User: What surface does this minibinder cover on its target, D-aminoacyl-tRNA deacylase from Bacillota?

Target: MKIIIQRVLSAECVVDGVTSGKIDRGLLVFVGVEEDDTDCDLLIAVKKIPEVRIFKDENGKISLSASDIGGSILLISNFTLCGSVKHGRRPDFISAAKAEKAKEYYDRLIDLISEKLPVQTGVFGASMKITAVNDGPVNIIIYTKEM

Starting binder: GLKTLIALFQGAKGKRILVITEYDGKNAHIRTINLNTGEVKELKFEAASPESIARLIAVELMDNVIEKIHDADRDIYTFYSEDGDILVVEVQ

This is the structural model for those sequences.
Amino acid sequence: MKIIIQRVLSAECVVDGVTSGKIDRGLLVFVGVEEDDTDCDLLIAVKKIPEVRIFKDENGKISLSASDIGGSILLISNFTLCGSVKHGRRPDFISAAKAEKAKEYYDRLIDLISEKLPVQTGVFGASMKITAVNDGPVNIIIYTKEM
Amino acid sequence: GLKTLIALFQGAKGKRILVITEYDGKNAHIRTINLNTGEVKELKFEAASPESIARLIAVELMDNVIEKIHDADRDIYTFYSEDGDILVVEVQ
């Protein structure tokens, strides 16, 4: 499972002119589900996403998680994170999960992370317009199979 | 085949966790036993390998992992944290 985490002052997802999800201070999270992902990858993501320490404390040090500051998560399904240009200019997506598995894992991520923090969502499979105010920037890449 | 993973977490501050996982090549049944309190937690999940289970256990129990060692001959995974925590996972 491939994940990009962005520290944001705000983020919003719009589908067909309608807001699907909007957050203030928190994390904009993109998730690419892989065909060989299992519950282990899912559970690693559920543990790491709320707990990554990328927010400043009272002394200006990056030491606080989204959980510590009471931040929200905007969680976006994004299979193109599985894209590779290793073999040419046109990306291949061979490692990406099929739509059924990707949707199942995305829905399970929403449910499990929502037990820990407020979660706003995109729309699976939709053309999404995402706006964000990056804070920093601070961007973290997680590959669950390397954890 | 059927495998049993026996893991012992030894915290630098005296926390001790025993983790017993039964694994059939697809399905895992994990029991987490806090040896200080006697609390037991259980979870069932699908896993691709003993290594993926060992990674999950390390992610759940440890922070600031600085070293990971796999003894392939004994099938033992060892994880060390910056804070002096140790996790040993033996695949039987």

Reply: It covers a target helix, from acidic D39 past hydrophobic C40, L43 and I44 to basic K47 and K48, plus K145 and M147 at the C-terminus. The 92-residue binder mainly uses its first helix and fourth strand. Every structure is predicted and every effect judged from the computed interface, with nothing measured in a lab.

User: What do R55P and R74K do?

Reply: They are predicted to destabilize the complex greatly. Helix residue R55 lies against target K145 and M147; proline keeps only M147 and, lacking a backbone NH, probably strains the helix. Loop position 74 makes no lasting contact either way.

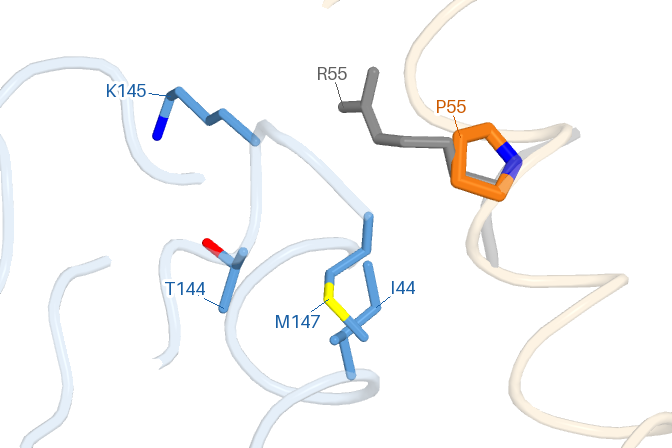
R55P near target K145 and M147, with the old side chain gray, the new one orange and target residues blue. These views use one predicted model apiece and draw its polar contacts as dashes; a bond that most other predictions lack is treated as absent in the text.

User: And E46Y with A48H?

Reply: That mutant comes out far behind in the prediction. Strand residue E46 pairs backbone to backbone with target D39. Tyrosine's backbone hydrogen-bonds to target T38 and D39, but that pairing disappears. Loop H48 adds contacts with target D36 and T38, apparently without compensating.

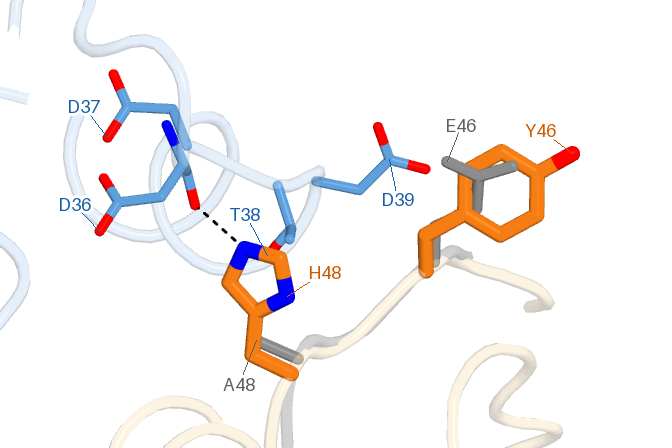
E46Y and A48H beside target D36, T38 and D39.

User: What about Y23E, K44D, S52A and E60Q?

Reply: The modelled interaction gets weaker. On the helix, E60 rests against target K47, whereas glutamine only grazes it and target L43. A52 still meets target C40, and positions 23 and 44 stay outside the interface. Looser packing at 60 may contribute, though no change is isolated.

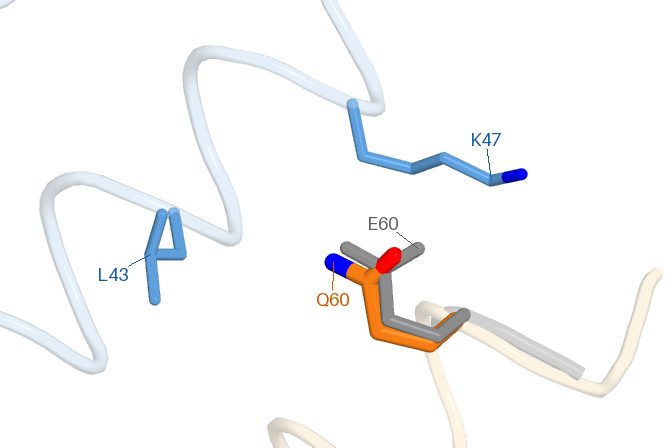
E60Q beside target L43 and K47.

User: How do L43A, R55H, L56E and K68R fare?

Reply: This is expected to be a much weaker binder, with no reliable placement on the target. L56 normally covers target C40 and L43, where burying a carboxylate is probably costly. R55 and K68, which both contact target M147, are also replaced.

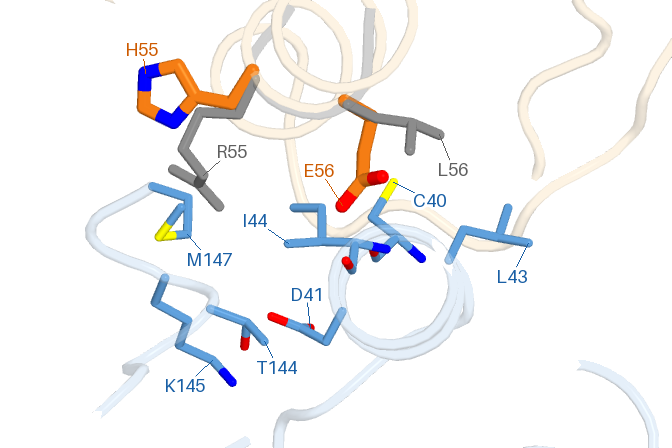
R55H and L56E, overlaid on the earlier pose, near target C40, L43 and M147.

User: What happens with L56I and E60R?

Reply: The pair falls far behind in the prediction, and its docking is uncertain. Arginine at 60 would bring positive charge beside target K47, while beta-branched isoleucine may fit the helix less comfortably than leucine.

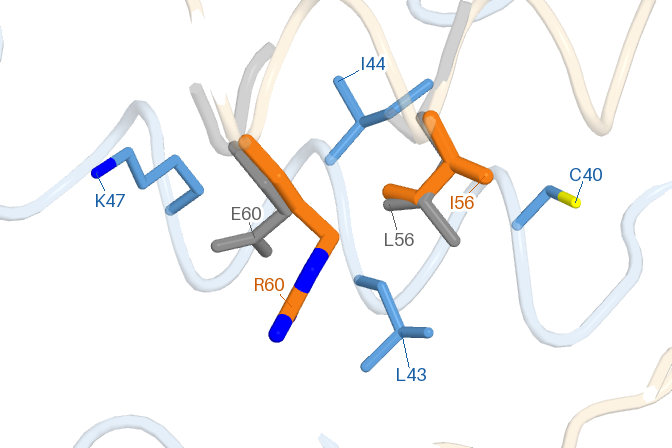
L56I and E60R near target C40, L43 and K47.

User: And F45W, E46R, S52R and E60A?

Reply: They are predicted to destabilize the complex severely, leaving no dependable binding geometry. F45 ordinarily sits against target D39, C40 and L43, and S52 against C40. Larger side chains could crowd that patch, while alanine offers target K47 little surface.

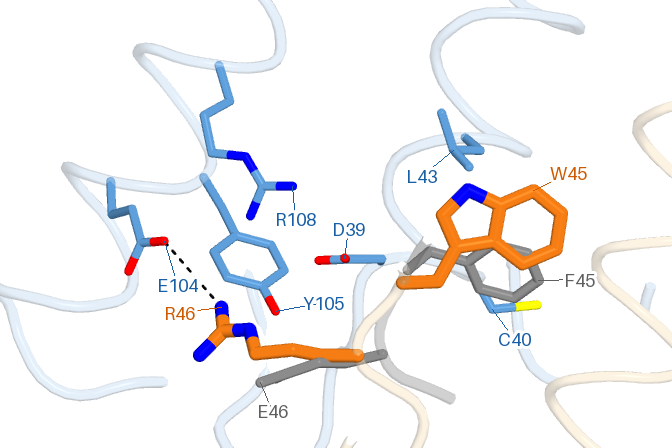
E46R and F45W with target D39, C40, L43 and R108.

User: What about A58V with E60Y?

Reply: The modelled interaction gets stronger, and this becomes the working design. Y60 keeps the contact with target K47, adds packing against target L43 and hydrogen-bonds to that leucine's backbone. A ring tipped with a hydroxyl plausibly suits both jobs. Elsewhere, F45 loses target L43 and K68 its bond to target M147. V58 has no steady target contact, but could contribute indirectly.

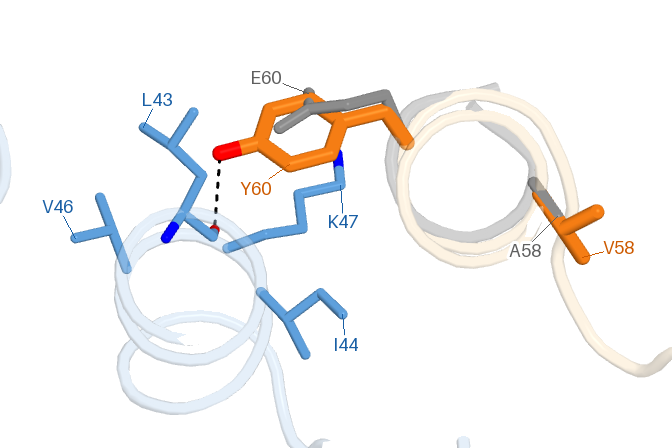
E60Y and A58V with target L43 and K47.

User: How do S52E and L61Q compare with that?

Reply: They come out ahead in the prediction, and both are kept. Serine at 52 touches only target C40; the longer glutamate also reaches target T38 and hydrogen-bonds to it. That may outweigh the like charge of target D41 nearby. Position 61 stays off the target.

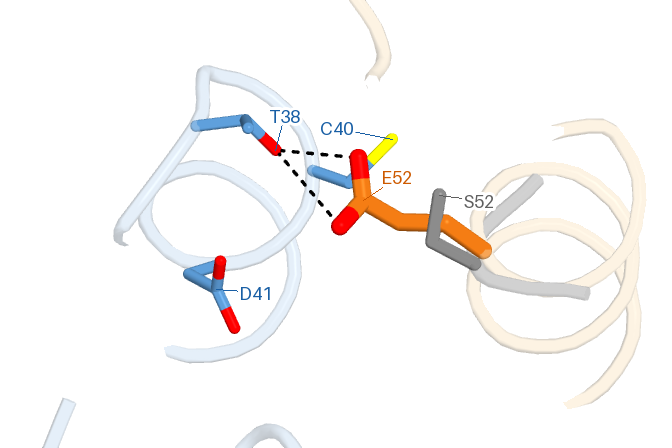
S52E beside target T38, C40 and D41.

User: What do F45I, V59Y, Y60M and D63L do?

Reply: The modelled interaction gets much weaker. In the working design F45 again spans target D39, C40 and L43, but isoleucine keeps only D39. M60 loses the hydrogen bond and most packing, and L63 gives up a salt bridge with target R53. Y59 trades target K47 for a bond to the target's E146 backbone. The losses apparently dominate.

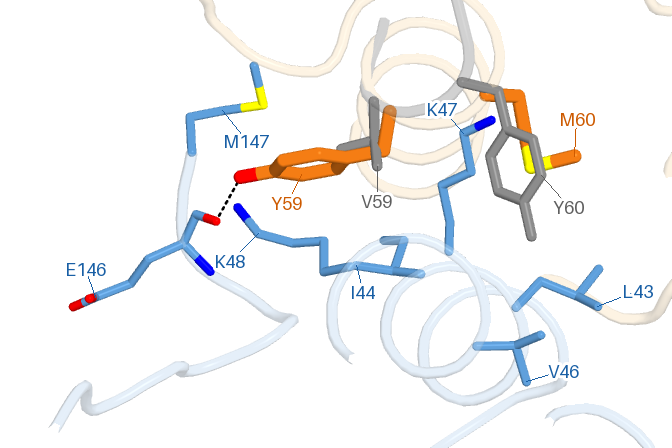
V59Y and Y60M near target L43, I44, K47 and E146.

User: And I53L with R55D?

Reply: The mutant is expected to be a far weaker binder and cannot be placed confidently. I53 only brushes target C40, but R55 now stretches across target I44, K145 and M147. Short, negative aspartate probably cannot cover that surface.

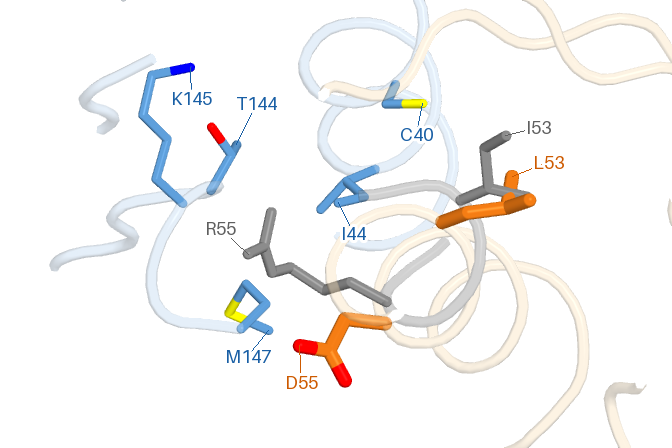
R55D and I53L, superimposed on the earlier pose, near target C40, I44 and M147.

User: What about L43M, F45G, A47L and L56I?

Reply: These are predicted to destabilize the complex. Binder M43, L47 and I56 gain packing around target D39, C40 and L43. However, glycine removes the ring at 45, and R55 swaps its packing for a bond to the target's T144 backbone. The scattered gains seem not to replace those contacts.

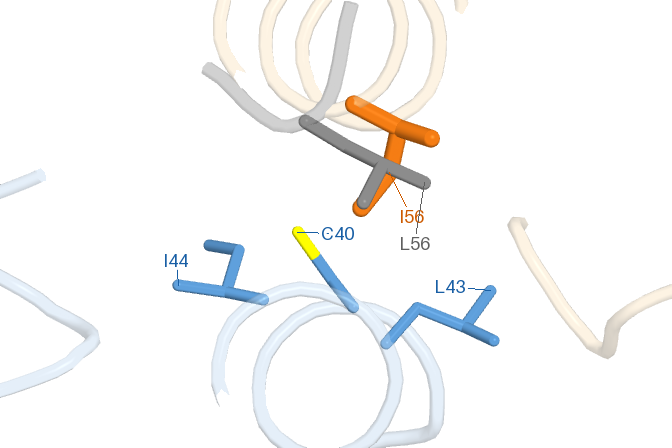
L56I beside target C40, L43 and I44.

User: How does Y60W with D63S do?

Reply: It comes out behind in the prediction. Tryptophan still covers target L43 and K47 but lacks tyrosine's backbone hydrogen bond, and serine drops the loop's salt bridge to target R53. Either polar loss could be responsible.

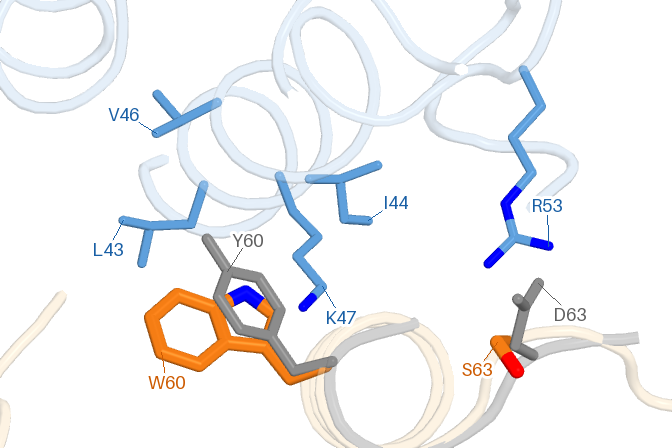
Y60W and D63S near target L43, K47 and R53.

User: And A48W, R55L, L56V and D63Y?

Reply: A much weaker binder is expected, with no trustworthy pose. Shorter side chains at 55 and 56 may withdraw from the target's C-terminus and L43, and tyrosine cannot form the salt bridge at 63. W48 adds bulk where alanine skims target T38.

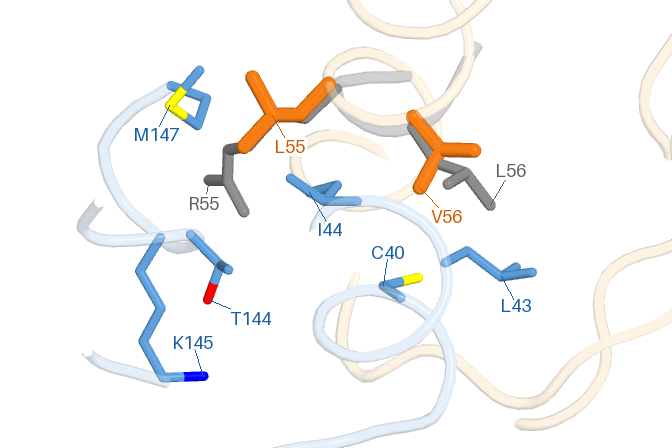
R55L and L56V near target L43, I44 and M147.

User: What happens with I53Y, R55I, L56W and Y60Q?

Reply: They are predicted to destabilize the complex sharply, and the binder finds no convincing position. Much of the helix's binding face changes: large rings may crowd target C40 and L43, while arginine's reach and the ring at 60 disappear.

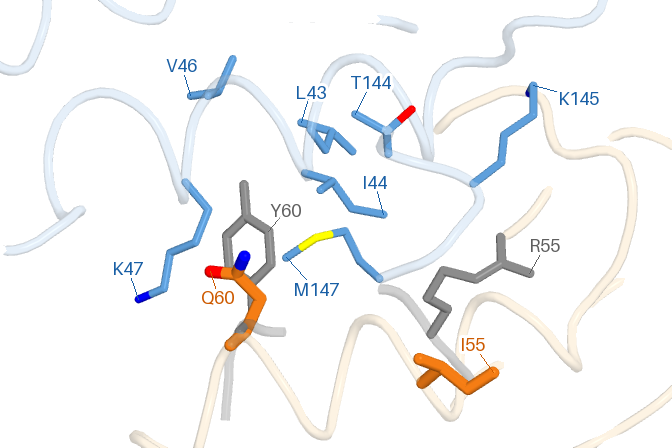
R55I and Y60Q, laid onto the earlier pose, near target L43, K47 and M147.

User: What about E52P and R55K?

Reply: The modelled interaction gets far weaker. Proline keeps target C40 but loses the hydrogen bond to target T38 and may distort the helix. K55 retains target M147 and bonds to the target's K145 backbone, while V59 loses target I44.

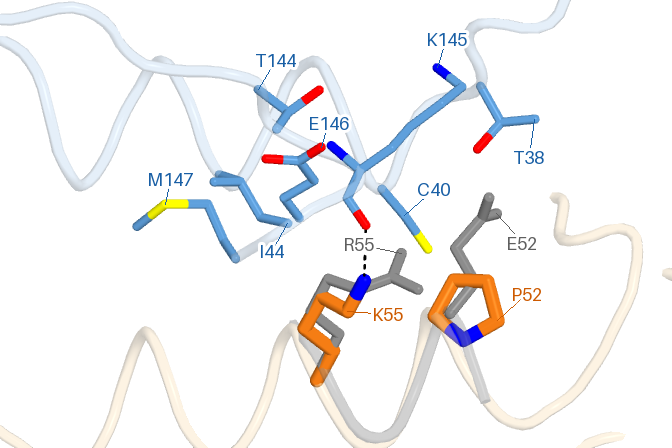
R55K and E52P near target T38, C40, K145 and M147.

User: And R55K with D73S?

Reply: This comes out about level in the prediction, so the working design stays. Lysine, long and positive like arginine, lies against target I44 and M147 and bonds to the target's K145 backbone. Loop position 73 makes no steady contact. This points to proline as the likelier problem in the previous mutant.

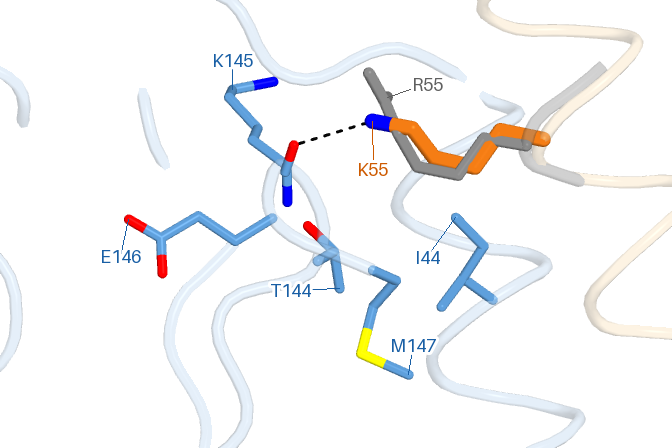
R55K beside target I44, K145 and M147.

User: How do L43Y and E52L fare?

Reply: They land far behind in the prediction. Leucine at 52 keeps target C40 but cannot hydrogen-bond to target T38, echoing proline. Binder position 43 loses its faint touch with the target's own L43, and R55 shifts toward backbone bonds. The lost T38 bond is a plausible cause, though not an isolated one.

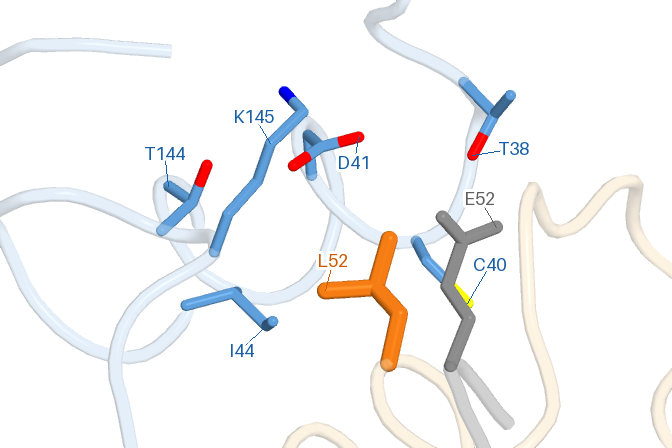
E52L beside target T38, C40 and D41.

User: What do I30Q, R31K, P50V and V89I do?

Reply: They are predicted to stabilize the complex, and all are kept. Positions 30 and 31 lie in the third strand, 50 in the first helix and 89 in the seventh strand. None steadily touches the target before or after, so contacts do not explain the gain.

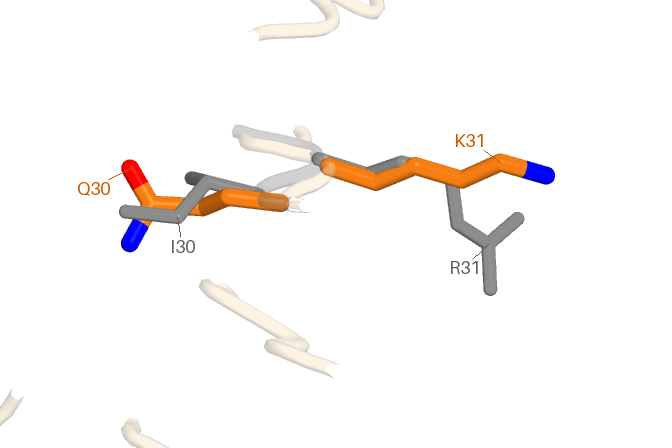
I30Q and R31K, with no target residue close enough to draw.

User: Which design is best overall?

Reply: That one, which comes out far ahead of the start with a confidently predicted interface. It carries I30Q, R31K, P50V, S52E, A58V, E60Y, L61Q and V89I.

Final binder: GLKTLIALFQGAKGKRILVITEYDGKNAHQKTINLNTGEVKELKFEAASVEEIARLIVVYQMDNVIEKIHDADRDIYTFYSEDGDILVIEVQ

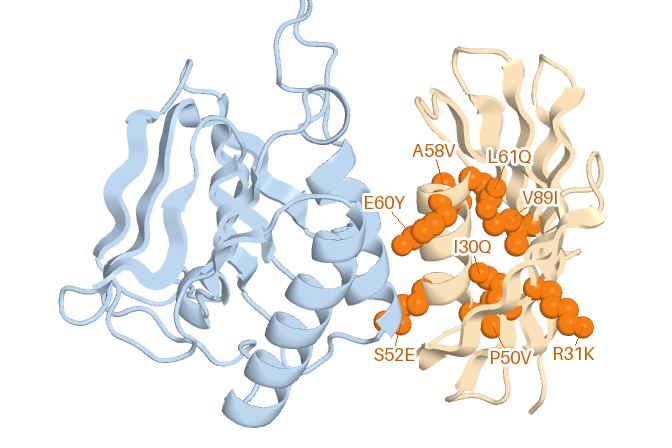
The final complex, with the target pale blue, the binder pale orange and side chains differing from the start as orange spheres.

User: What does this target want from a binder?

Reply: The predictions favor hydrophobic cover for the target helix: binder F45 and L56 around target L43, and V59 against target I44, K47 and K48. Around these, they favor binder E46's backbone bonding to target D39, glutamate at 52 reaching target T38, and tyrosine at 60 combining packing with a hydrogen bond. Position 55 suits a long positive side chain, arginine or lysine, along the target's C-terminus. Aspartate at 63 may help, though its salt bridge is not among the final design's main contacts.

They disfavor proline at 52 or 55, shortening 55, removing the ring at 45, and charge or extra bulk at 56. Since every mutant combines changes, these preferences remain inferences.